Student: The target is an FeS assembly SUF system protein from a Lentisphaeria bacterium, possibly just one domain of it, and the binder is an antibody Fv.

Target sequence: MITKKQEAVEVEEEIVLTKEGLYDVIRPVIDPDIGISIVDLGLIYDILIEDSGMIEVEMTMTTPACPYGPQLVGEVEYMLRQTKGVTDVHVEIVWDPPWSIDKMDEATRLNLGLDL

Starting design: VH: DVQLQESGPSLVKPSQTLSLTCSVTGDTKSVFSLSWIRKFPGNRLEYMGYVRFLGKTKYNPSLKSRISITRDTSKNQYYLDLNSVTTEDTATYYCANGYLDYWGQGTLVTVSA VL: DIVLTQSPATLSVTPGNSVSLSCRASQSIDEYLHWYQQKSHESPRLLIKAASILASGIPSRFSGSGSGTDFTLSINSVETEDFGMYFCQQIYSFPYTFGGGTKLEIK

Structure prediction before any mutation:
Amino acid sequence: MITKKQEAVEVEEEIVLTKEGLYDVIRPVIDPDIGISIVDLGLIYDILIEDSGMIEVEMTMTTPACPYGPQLVGEVEYMLRQTKGVTDVHVEIVWDPPWSIDKMDEATRLNLGLDL
Amino acid sequence: DVQLQESGPSLVKPSQTLSLTCSVTGDTKSVFSLSWIRKFPGNRLEYMGYVRFLGKTKYNPSLKSRISITRDTSKNQYYLDLNSVTTEDTATYYCANGYLDYWGQGTLVTVSA
Amino acid sequence: DIVLTQSPATLSVTPGNSVSLSCRASQSIDEYLHWYQQKSHESPRLLIKAASILASGIPSRFSGSGSGTDFTLSINSVETEDFGMYFCQQIYSFPYTFGGGTKLEIK
Repeated sequence: MITKKQEAVEVEEEIVLTKEGLYDVIRPVIDPDIGISIVDLGLIYDILIEDSGMIEVEMTMTTPACPYGPQLVGEVEYMLRQTKGVTDVHVEIVWDPPWSIDKMDEATRLNLGLDL
Repeated sequence: DVQLQESGPSLVKPSQTLSLTCSVTGDTKSVFSLSWIRKFPGNRLEYMGYVRFLGKTKYNPSLKSRISITRDTSKNQYYLDLNSVTTEDTATYYCANGYLDYWGQGTLVTVSA
Repeated sequence: DIVLTQSPATLSVTPGNSVSLSCRASQSIDEYLHWYQQKSHESPRLLIKAASILASGIPSRFSGSGSGTDFTLSINSVETEDFGMYFCQQIYSFPYTFGGGTKLEIK
């Protein structure tokens, strides 16, 4: 009878924050003009992670006059603050380099071309 | 409601390092990044550089390796160091938040022998 | 670096009249332009963001327009508190350069 000694303790996983994981957290945030994820549009230039769980997101807009900036910032901050291991979040709006369609991945460009 | 205030020497000798402090008071949580801007005699403004929430910096290439912008989050203070100054560095120095909607009062720094 | 040229260098106006200030960029910067006011003995104050968006707390007599290389700041019915320096700044490409300024003074 060896089964009871082989039960692994269901241990809480250590919280490990990764850029890839955090991009996935915010991928559901949609640009309201285009209807595509802000991640797939290439609006997220980088996500910076400190060991303390403090996060800085480098985000841009398709235009500097975009009226949805504050709403999108708020959605990104909310999604990240709900993530286990995140202790604080700031979204920095960056304009340099300016956004262009080359910031989108190839699959997204193809889909938008078909939708035009 | 945020206040920024520059402090440091008003006179610096050529070849020395100009060191300034920007102190943030009031709603300090609303300041996530800090910029330094200077205004030369004759009303020319120059954007010098910034430091962001997690410490990332960017500096005007015209200042090359002479400039360093740092912060102490426990004191709500930001620092400008400008090495090897000349009389051409005489200016009024401002700190401002990253969105440039809150500015300090400015401090005149004269570089003179 | 992107050069911003402001004109005129000085603009004299009687309070109550309207004025327009010009900022021209050495290359297209789309709408990536801010406008600032600086009165005597004060720090700069952000007026207009992204060429046309009024900053918080700025009176509606101020407006901005333009894109690409040619930009205009307009002041409808100038008030005595409006006299001072006006600067444009591009945020298209680092370093974020400023124009040389326009002085608005009482006629």

How does the antibody sit?

Tutor: All the structures and outcomes here are computed, and none has been tested by experiment. Numbering runs sequentially along each chain, with no antibody scheme.

VH mainly covers the target's strands. In CDR-H2, F53 and L54 lie against the region around target M54 and E56, while R52 and K56 pair with nearby glutamates. VL meets the target's loops at P64, A65, W95, D96 and P98.

Student: What happens with VH L54K and VL F94R?

Tutor: The pair is predicted to diminish binding sharply. VH L54 originally nestles among target L48, E50, M54, I55 and E56, and VL F94 makes a backbone hydrogen bond to target D96. Positive charges might seem to suit these acidic neighbors, but the variant has no reliable placement, so its contacts are unknown.

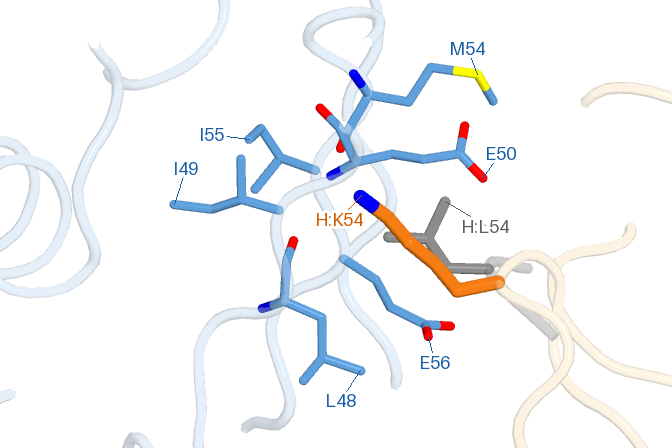
VH L54K laid onto the earlier design's pose near target L48, E50, M54 and E56, with the old side chain gray, the new one orange and target residues blue. Each close-up shows one of several predicted models, with close polar atoms joined by dashes; the description keeps to bonds found in a majority of the models.

Student: And VH L54N with VL Y96H?

Tutor: A large drop in binding is predicted, with no dependable pose. VL Y96 normally rests against target D96, and histidine offers a smaller ring. Asparagine is close to leucine in size but polar, so it may suit target L48 and M54 poorly.

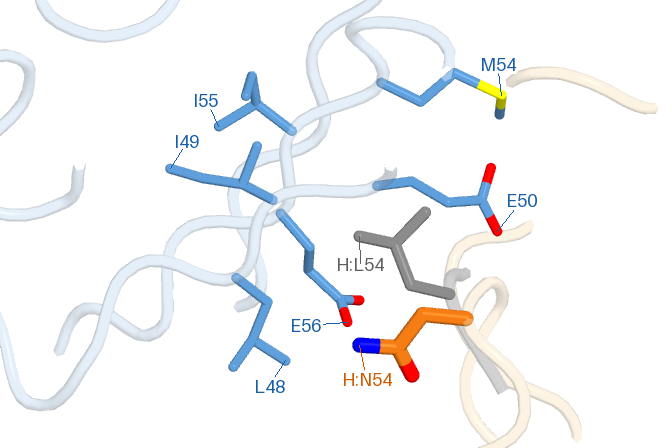
VH L54N laid onto the earlier design's pose, beside target L48, E50, M54 and E56.

Student: How about VH L54I and VL F94Y?

Tutor: They are predicted to diminish binding. Isoleucine keeps target L48, E50 and E56 but loses M54 and I55, and neighboring VH F53 lets go of E56 and H90. VL Y94 retains the backbone bond, and VL E31 gains a hydrogen bond to target T63. Branching near the backbone may make isoleucine an awkward fit.

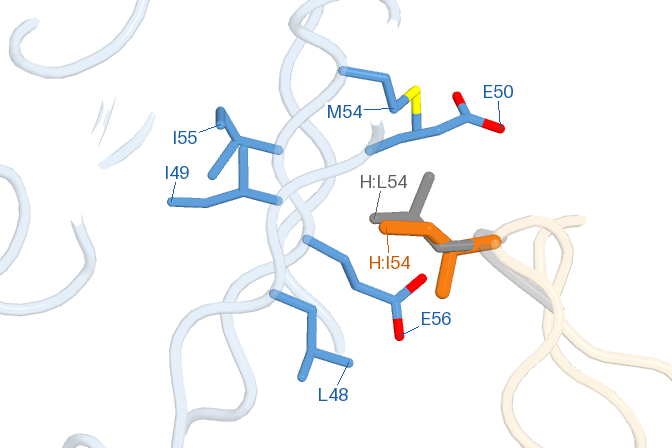
VH L54I with target L48, E50, M54, I55 and E56.

Student: What do F53R and K58R do in VH?

Tutor: They are predicted to diminish binding greatly, and the complex can no longer be modelled with confidence. F53 originally touches target M54, E56 and H90, and K58 forms a salt bridge with target D96. K58R preserves charge, making the lost ring the likelier cause, though neither substitution appears alone.

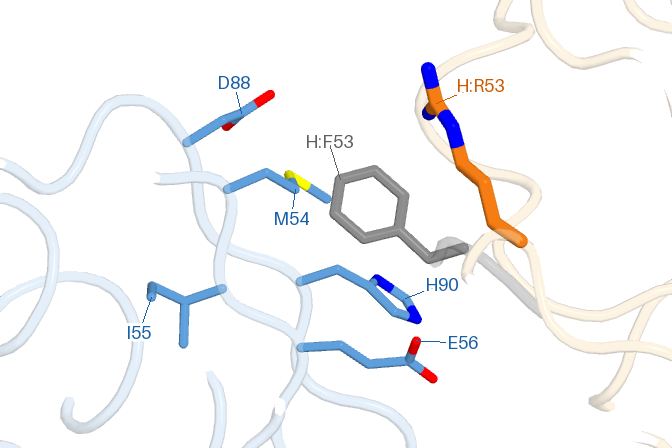
VH F53R with target M54, I55, E56, D88 and H90.

Student: What about VH L54V plus VL E31V?

Tutor: Predicted binding falls steeply, and no trustworthy arrangement emerges. VL E31 only grazes target T63 and P64 in the starting design, whereas VH L54 is well surrounded. Valine may be too short to fill the leucine's place.

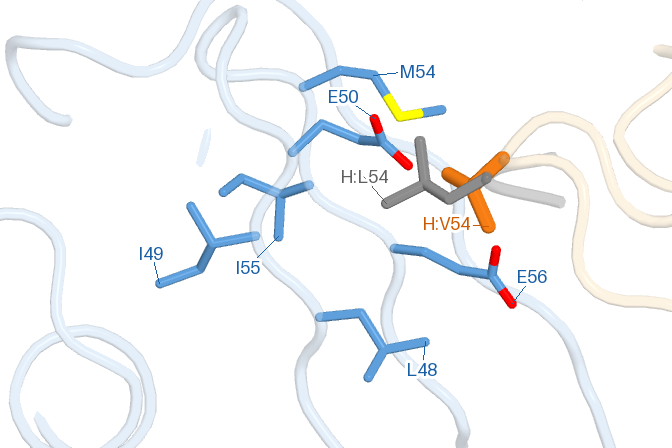
VH L54V with target L48, E50, M54, I55 and E56.

Student: Suppose the substitutions are VH F53V and VL Y32V?

Tutor: These are predicted to diminish binding severely, leaving the pose uncertain. Besides removing the VH ring, they remove a tyrosine that lies against target P64, W95 and P98. Aromatic rings fit well against proline and tryptophan, and valine offers much less surface.

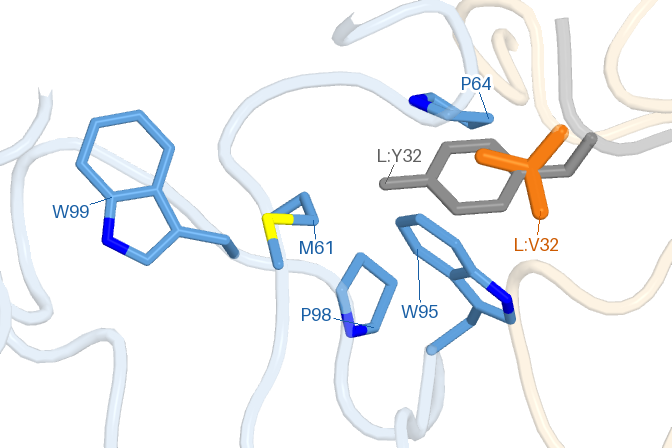
VL Y32V with target M61, P64, W95, P98 and W99.

Student: How does VH F32Y with VL I53V fare?

Tutor: It is predicted to boost binding and becomes the working design. VH Y32 touches target H90 as phenylalanine does, and VL V53 keeps the contact with target A65. VL E31 gains a hydrogen bond to target T63, but that bond also appears in the L54I variant, so the contacts don't fully explain the gain.

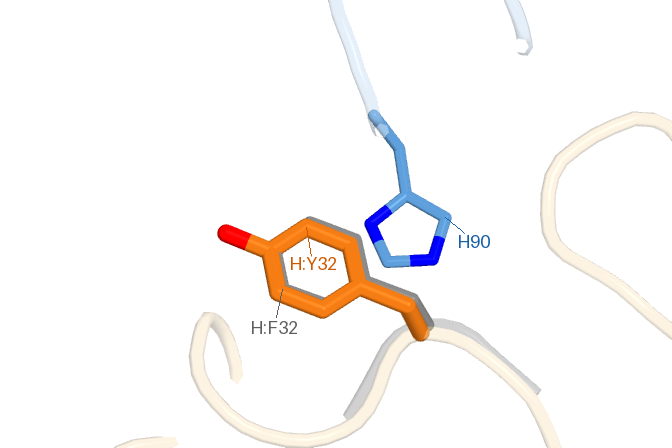
VH F32Y beside target H90.

Student: And D30E with F94E, both in VL?

Tutor: A boost in binding is predicted, and both substitutions join the working design. Position 30 has no lasting target contact before or after. E94 keeps the backbone hydrogen bond to target D96, which needs no particular side chain, but brings negative charge close to that aspartate. These contacts leave the improvement unexplained.

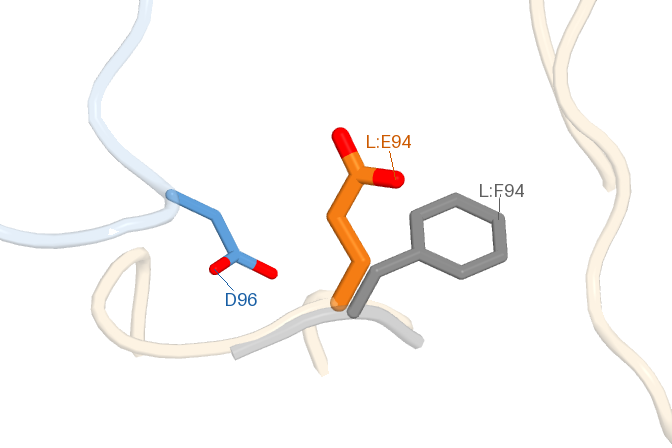
VL F94E beside target D96.

Student: What comes of VH Y32R and VH Y99N?

Tutor: Together they are predicted to boost binding, so the working design takes both. R32 stays against target H90 and adds a salt bridge to D88, although it also approaches the positive R81. N99 gives up the tyrosine's contact with target I93. The new charge pair plausibly helps, but its share can't be separated.

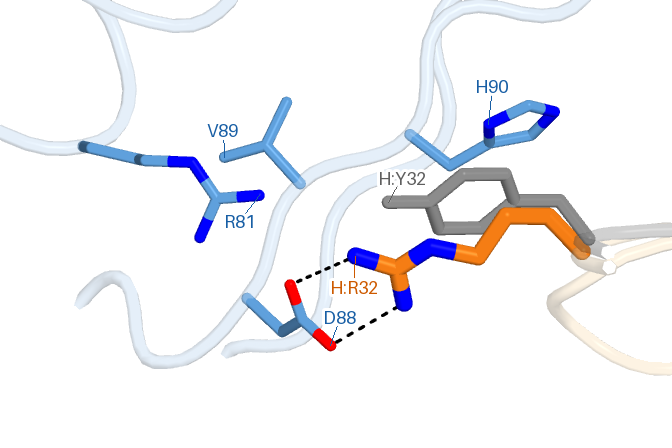
VH Y32R with target R81, D88, V89 and H90.

Student: What about VH S33Y and VL Y92T?

Tutor: This variant is predicted to diminish binding substantially. VH Y33 keeps the serine's hydrogen bond to target E92 and presses against it, while VL T92 still reaches target P98. However, the backbone bond to target E56 shifts from VH F53 to L54, and VL E31 loses target T63 and P64. Added bulk in one chain or a missing ring in the other may disturb the fit.

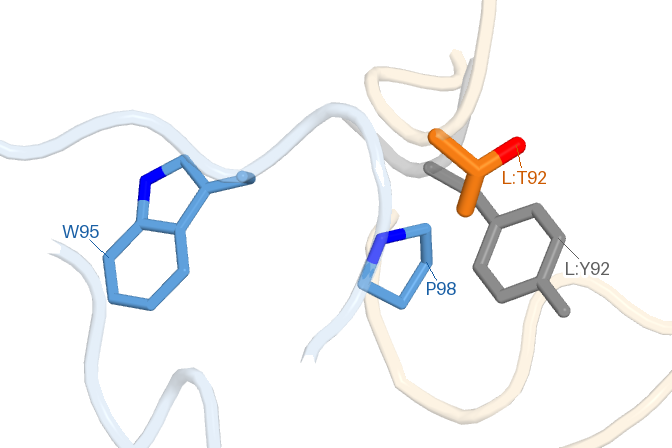
VL Y92T with target W95 and P98.

Student: And VH F53V with VL V53L?

Tutor: The prediction is diminished binding. In the working design, VH F53 spans target M54, I55, E56, D88 and H90. Valine keeps only M54 and H90, and the backbone bond to E56 disappears. VL L53 still meets target A65, though VL E31 slips off P64. The smaller VH side chain seems the likelier cause.

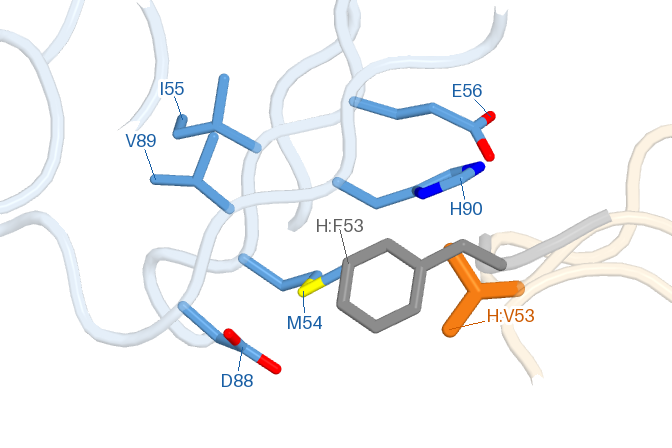
VH F53V with target M54, I55, E56, D88 and H90.

Student: How do VH F53H and VL Y92A turn out?

Tutor: They are predicted to diminish binding heavily. Histidine merely brushes target E56, and alanine scarcely reaches target D96 and P98. VL E31 and A50 also lose contacts with the target's loop. VH K58 and VL Y96 gain polar bonds to target D96, apparently too little compensation. A smaller, more polar ring seems a poor replacement for phenylalanine.

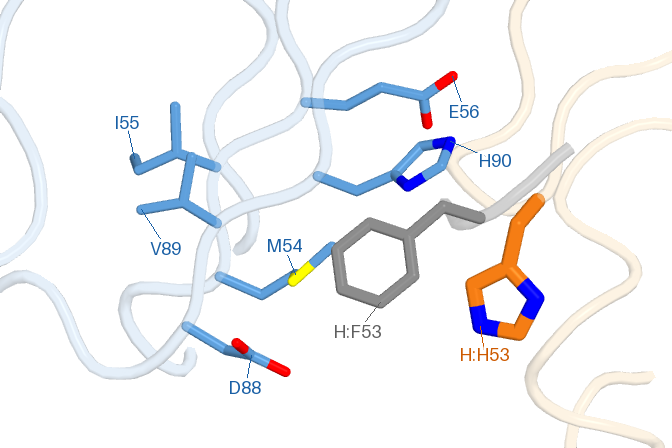
VH F53H with target M54, I55, E56, D88 and H90.

Student: What if VH L54V comes with VL I91V?

Tutor: Binding is predicted to diminish by a wide margin. VH V54 retains target E50 and E56 but loses the nonpolar L48 and M54, while VL V91 still touches target W95. This supports the idea that leucine's reach matters, although both side chains shrink.

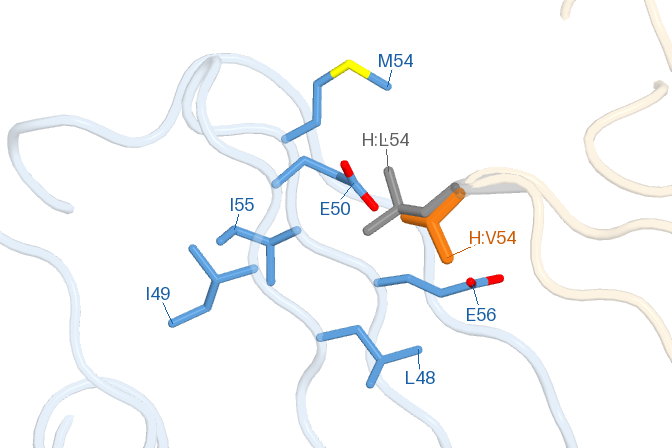
VH L54V with target L48, E50, M54 and E56.

Student: And VH S33E with VL I91S?

Tutor: A major loss of binding is predicted, with no convincing pose. VH S33 normally hydrogen-bonds to target E92, which could repel a glutamate. VL I91 lies against target W95, where serine would offer little nonpolar surface. Either could be responsible.

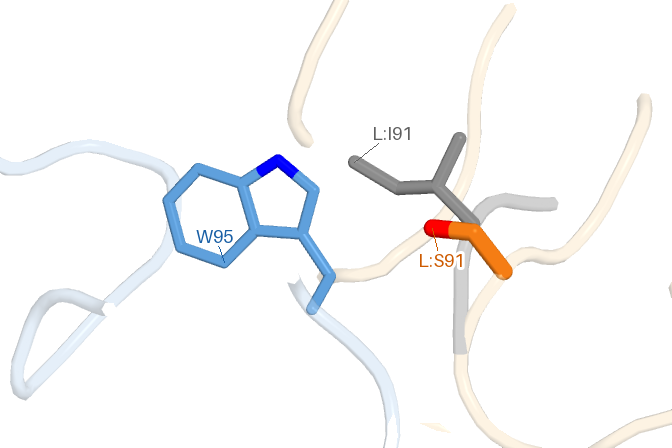
VL I91S beside target W95.

Student: What do E31M and Y96L do in VL?

Tutor: They leave predicted binding essentially unchanged, and neither is carried forward. M31 stays against target P64 but loses the hydrogen bond to T63, and L96 no longer holds contact with target D96. Both interactions look dispensable, at least in this combination.

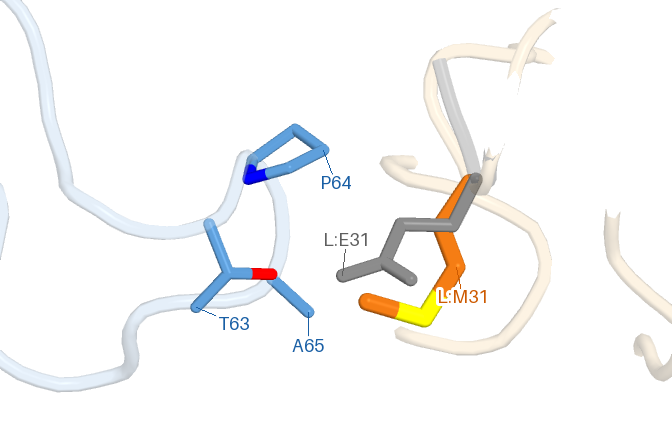
VL E31M with target T63, P64 and A65.

Student: How about VL Y32E and VL Y96D?

Tutor: That combination is predicted to diminish binding drastically, and its placement is unresolved. Glutamate replaces the ring lying against target P64, W95 and P98, while aspartate puts negative charge near target D96. Since the Y96L variant is tolerated, losing that tyrosine is a less likely cause than losing Y32 or adding the charges.

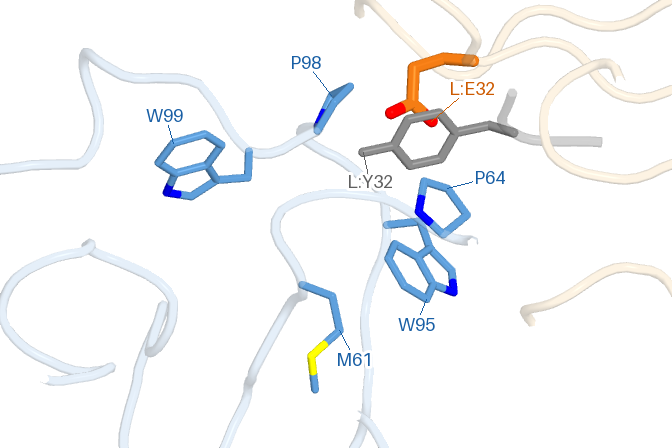
VL Y32E with target M61, P64, W95, P98 and W99.

Student: What about VH R32F with VL E31S?

Tutor: The two are predicted to diminish binding. Phenylalanine keeps target H90 and avoids the like charge of R81, but forfeits the salt bridge to D88. Serine loses target T63 and only skims P64, while VH L54 picks up target I55. Because the T63 bond looks dispensable, I suspect the salt bridge, though the lost P64 contact could also matter.

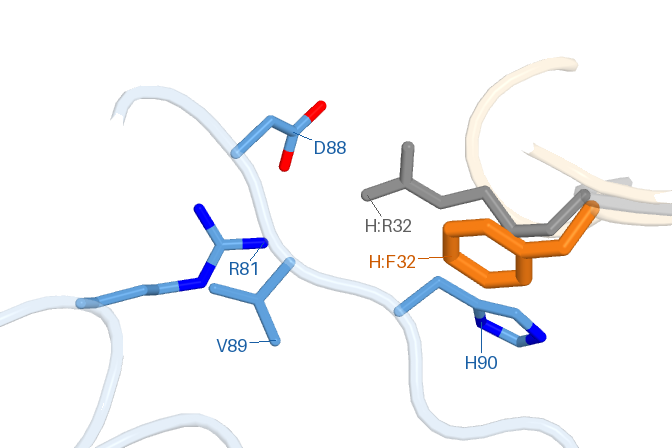
VH R32F with target R81, D88, V89 and H90.

Student: And VH R52G with VL S93Y?

Tutor: Diminished binding is predicted here. VH R52 lies along target E56, E58 and E92, forming salt bridges with E56 and E58, whereas glycine hardly meets E56. VL position 93 only grazes target D96 either way. VH L54 gains contact with target I55 and a backbone bond to E56, and VL E31 loses P64. Stripping arginine from this acidic patch probably explains the decline.

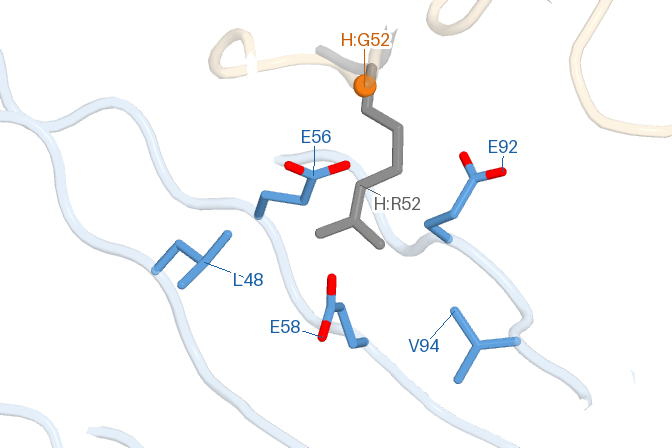
VH R52G with target L48, E56, E58, E92 and V94.

Student: Which design comes out best overall?

Tutor: The one carrying VH F32R and Y99N with VL D30E, I53V and F94E, relative to the start. It is predicted to boost binding greatly over the starting design, and its interface is modelled with confidence.

Final design: VH: DVQLQESGPSLVKPSQTLSLTCSVTGDTKSVRSLSWIRKFPGNRLEYMGYVRFLGKTKYNPSLKSRISITRDTSKNQYYLDLNSVTTEDTATYYCANGNLDYWGQGTLVTVSA VL: DIVLTQSPATLSVTPGNSVSLSCRASQSIEEYLHWYQQKSHESPRLLIKAASVLASGIPSRFSGSGSGTDFTLSINSVETEDFGMYFCQQIYSEPYTFGGGTKLEIK

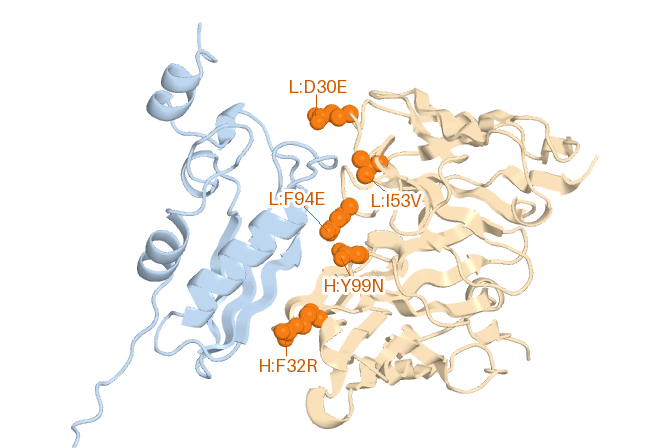
The whole final complex, with the target pale blue, the binder pale orange and side chains that differ from the start as orange spheres.

Student: So what does this target want from a binder?

Tutor: Substitutions come in pairs, so individual roles are inferred. On the target's strands, the predictions favor nonpolar packing alongside positive charge. That means phenylalanine at VH 53 across target M54 and H90, and leucine at VH 54 reaching target L48 and M54. VH R52 and K56 complement the target's E56 and E58, VH R32 pairs with D88, and a small serine at VH 33 bonds to E92.

On the loops, they favor aromatic and nonpolar side chains, with VL Y32, I91 and Y92 covering target P64, W95 and P98. VL 31, 94 and 96 appear more accommodating, with the contact at 94 running through the backbone.

The predictions argue against smaller or polar replacements at VH 53 and 54, even isoleucine at 54, and against bulk or negative charge at VH 33. They also disfavor removing the VH arginines or trimming the VL side chains that cover the target's prolines and tryptophan.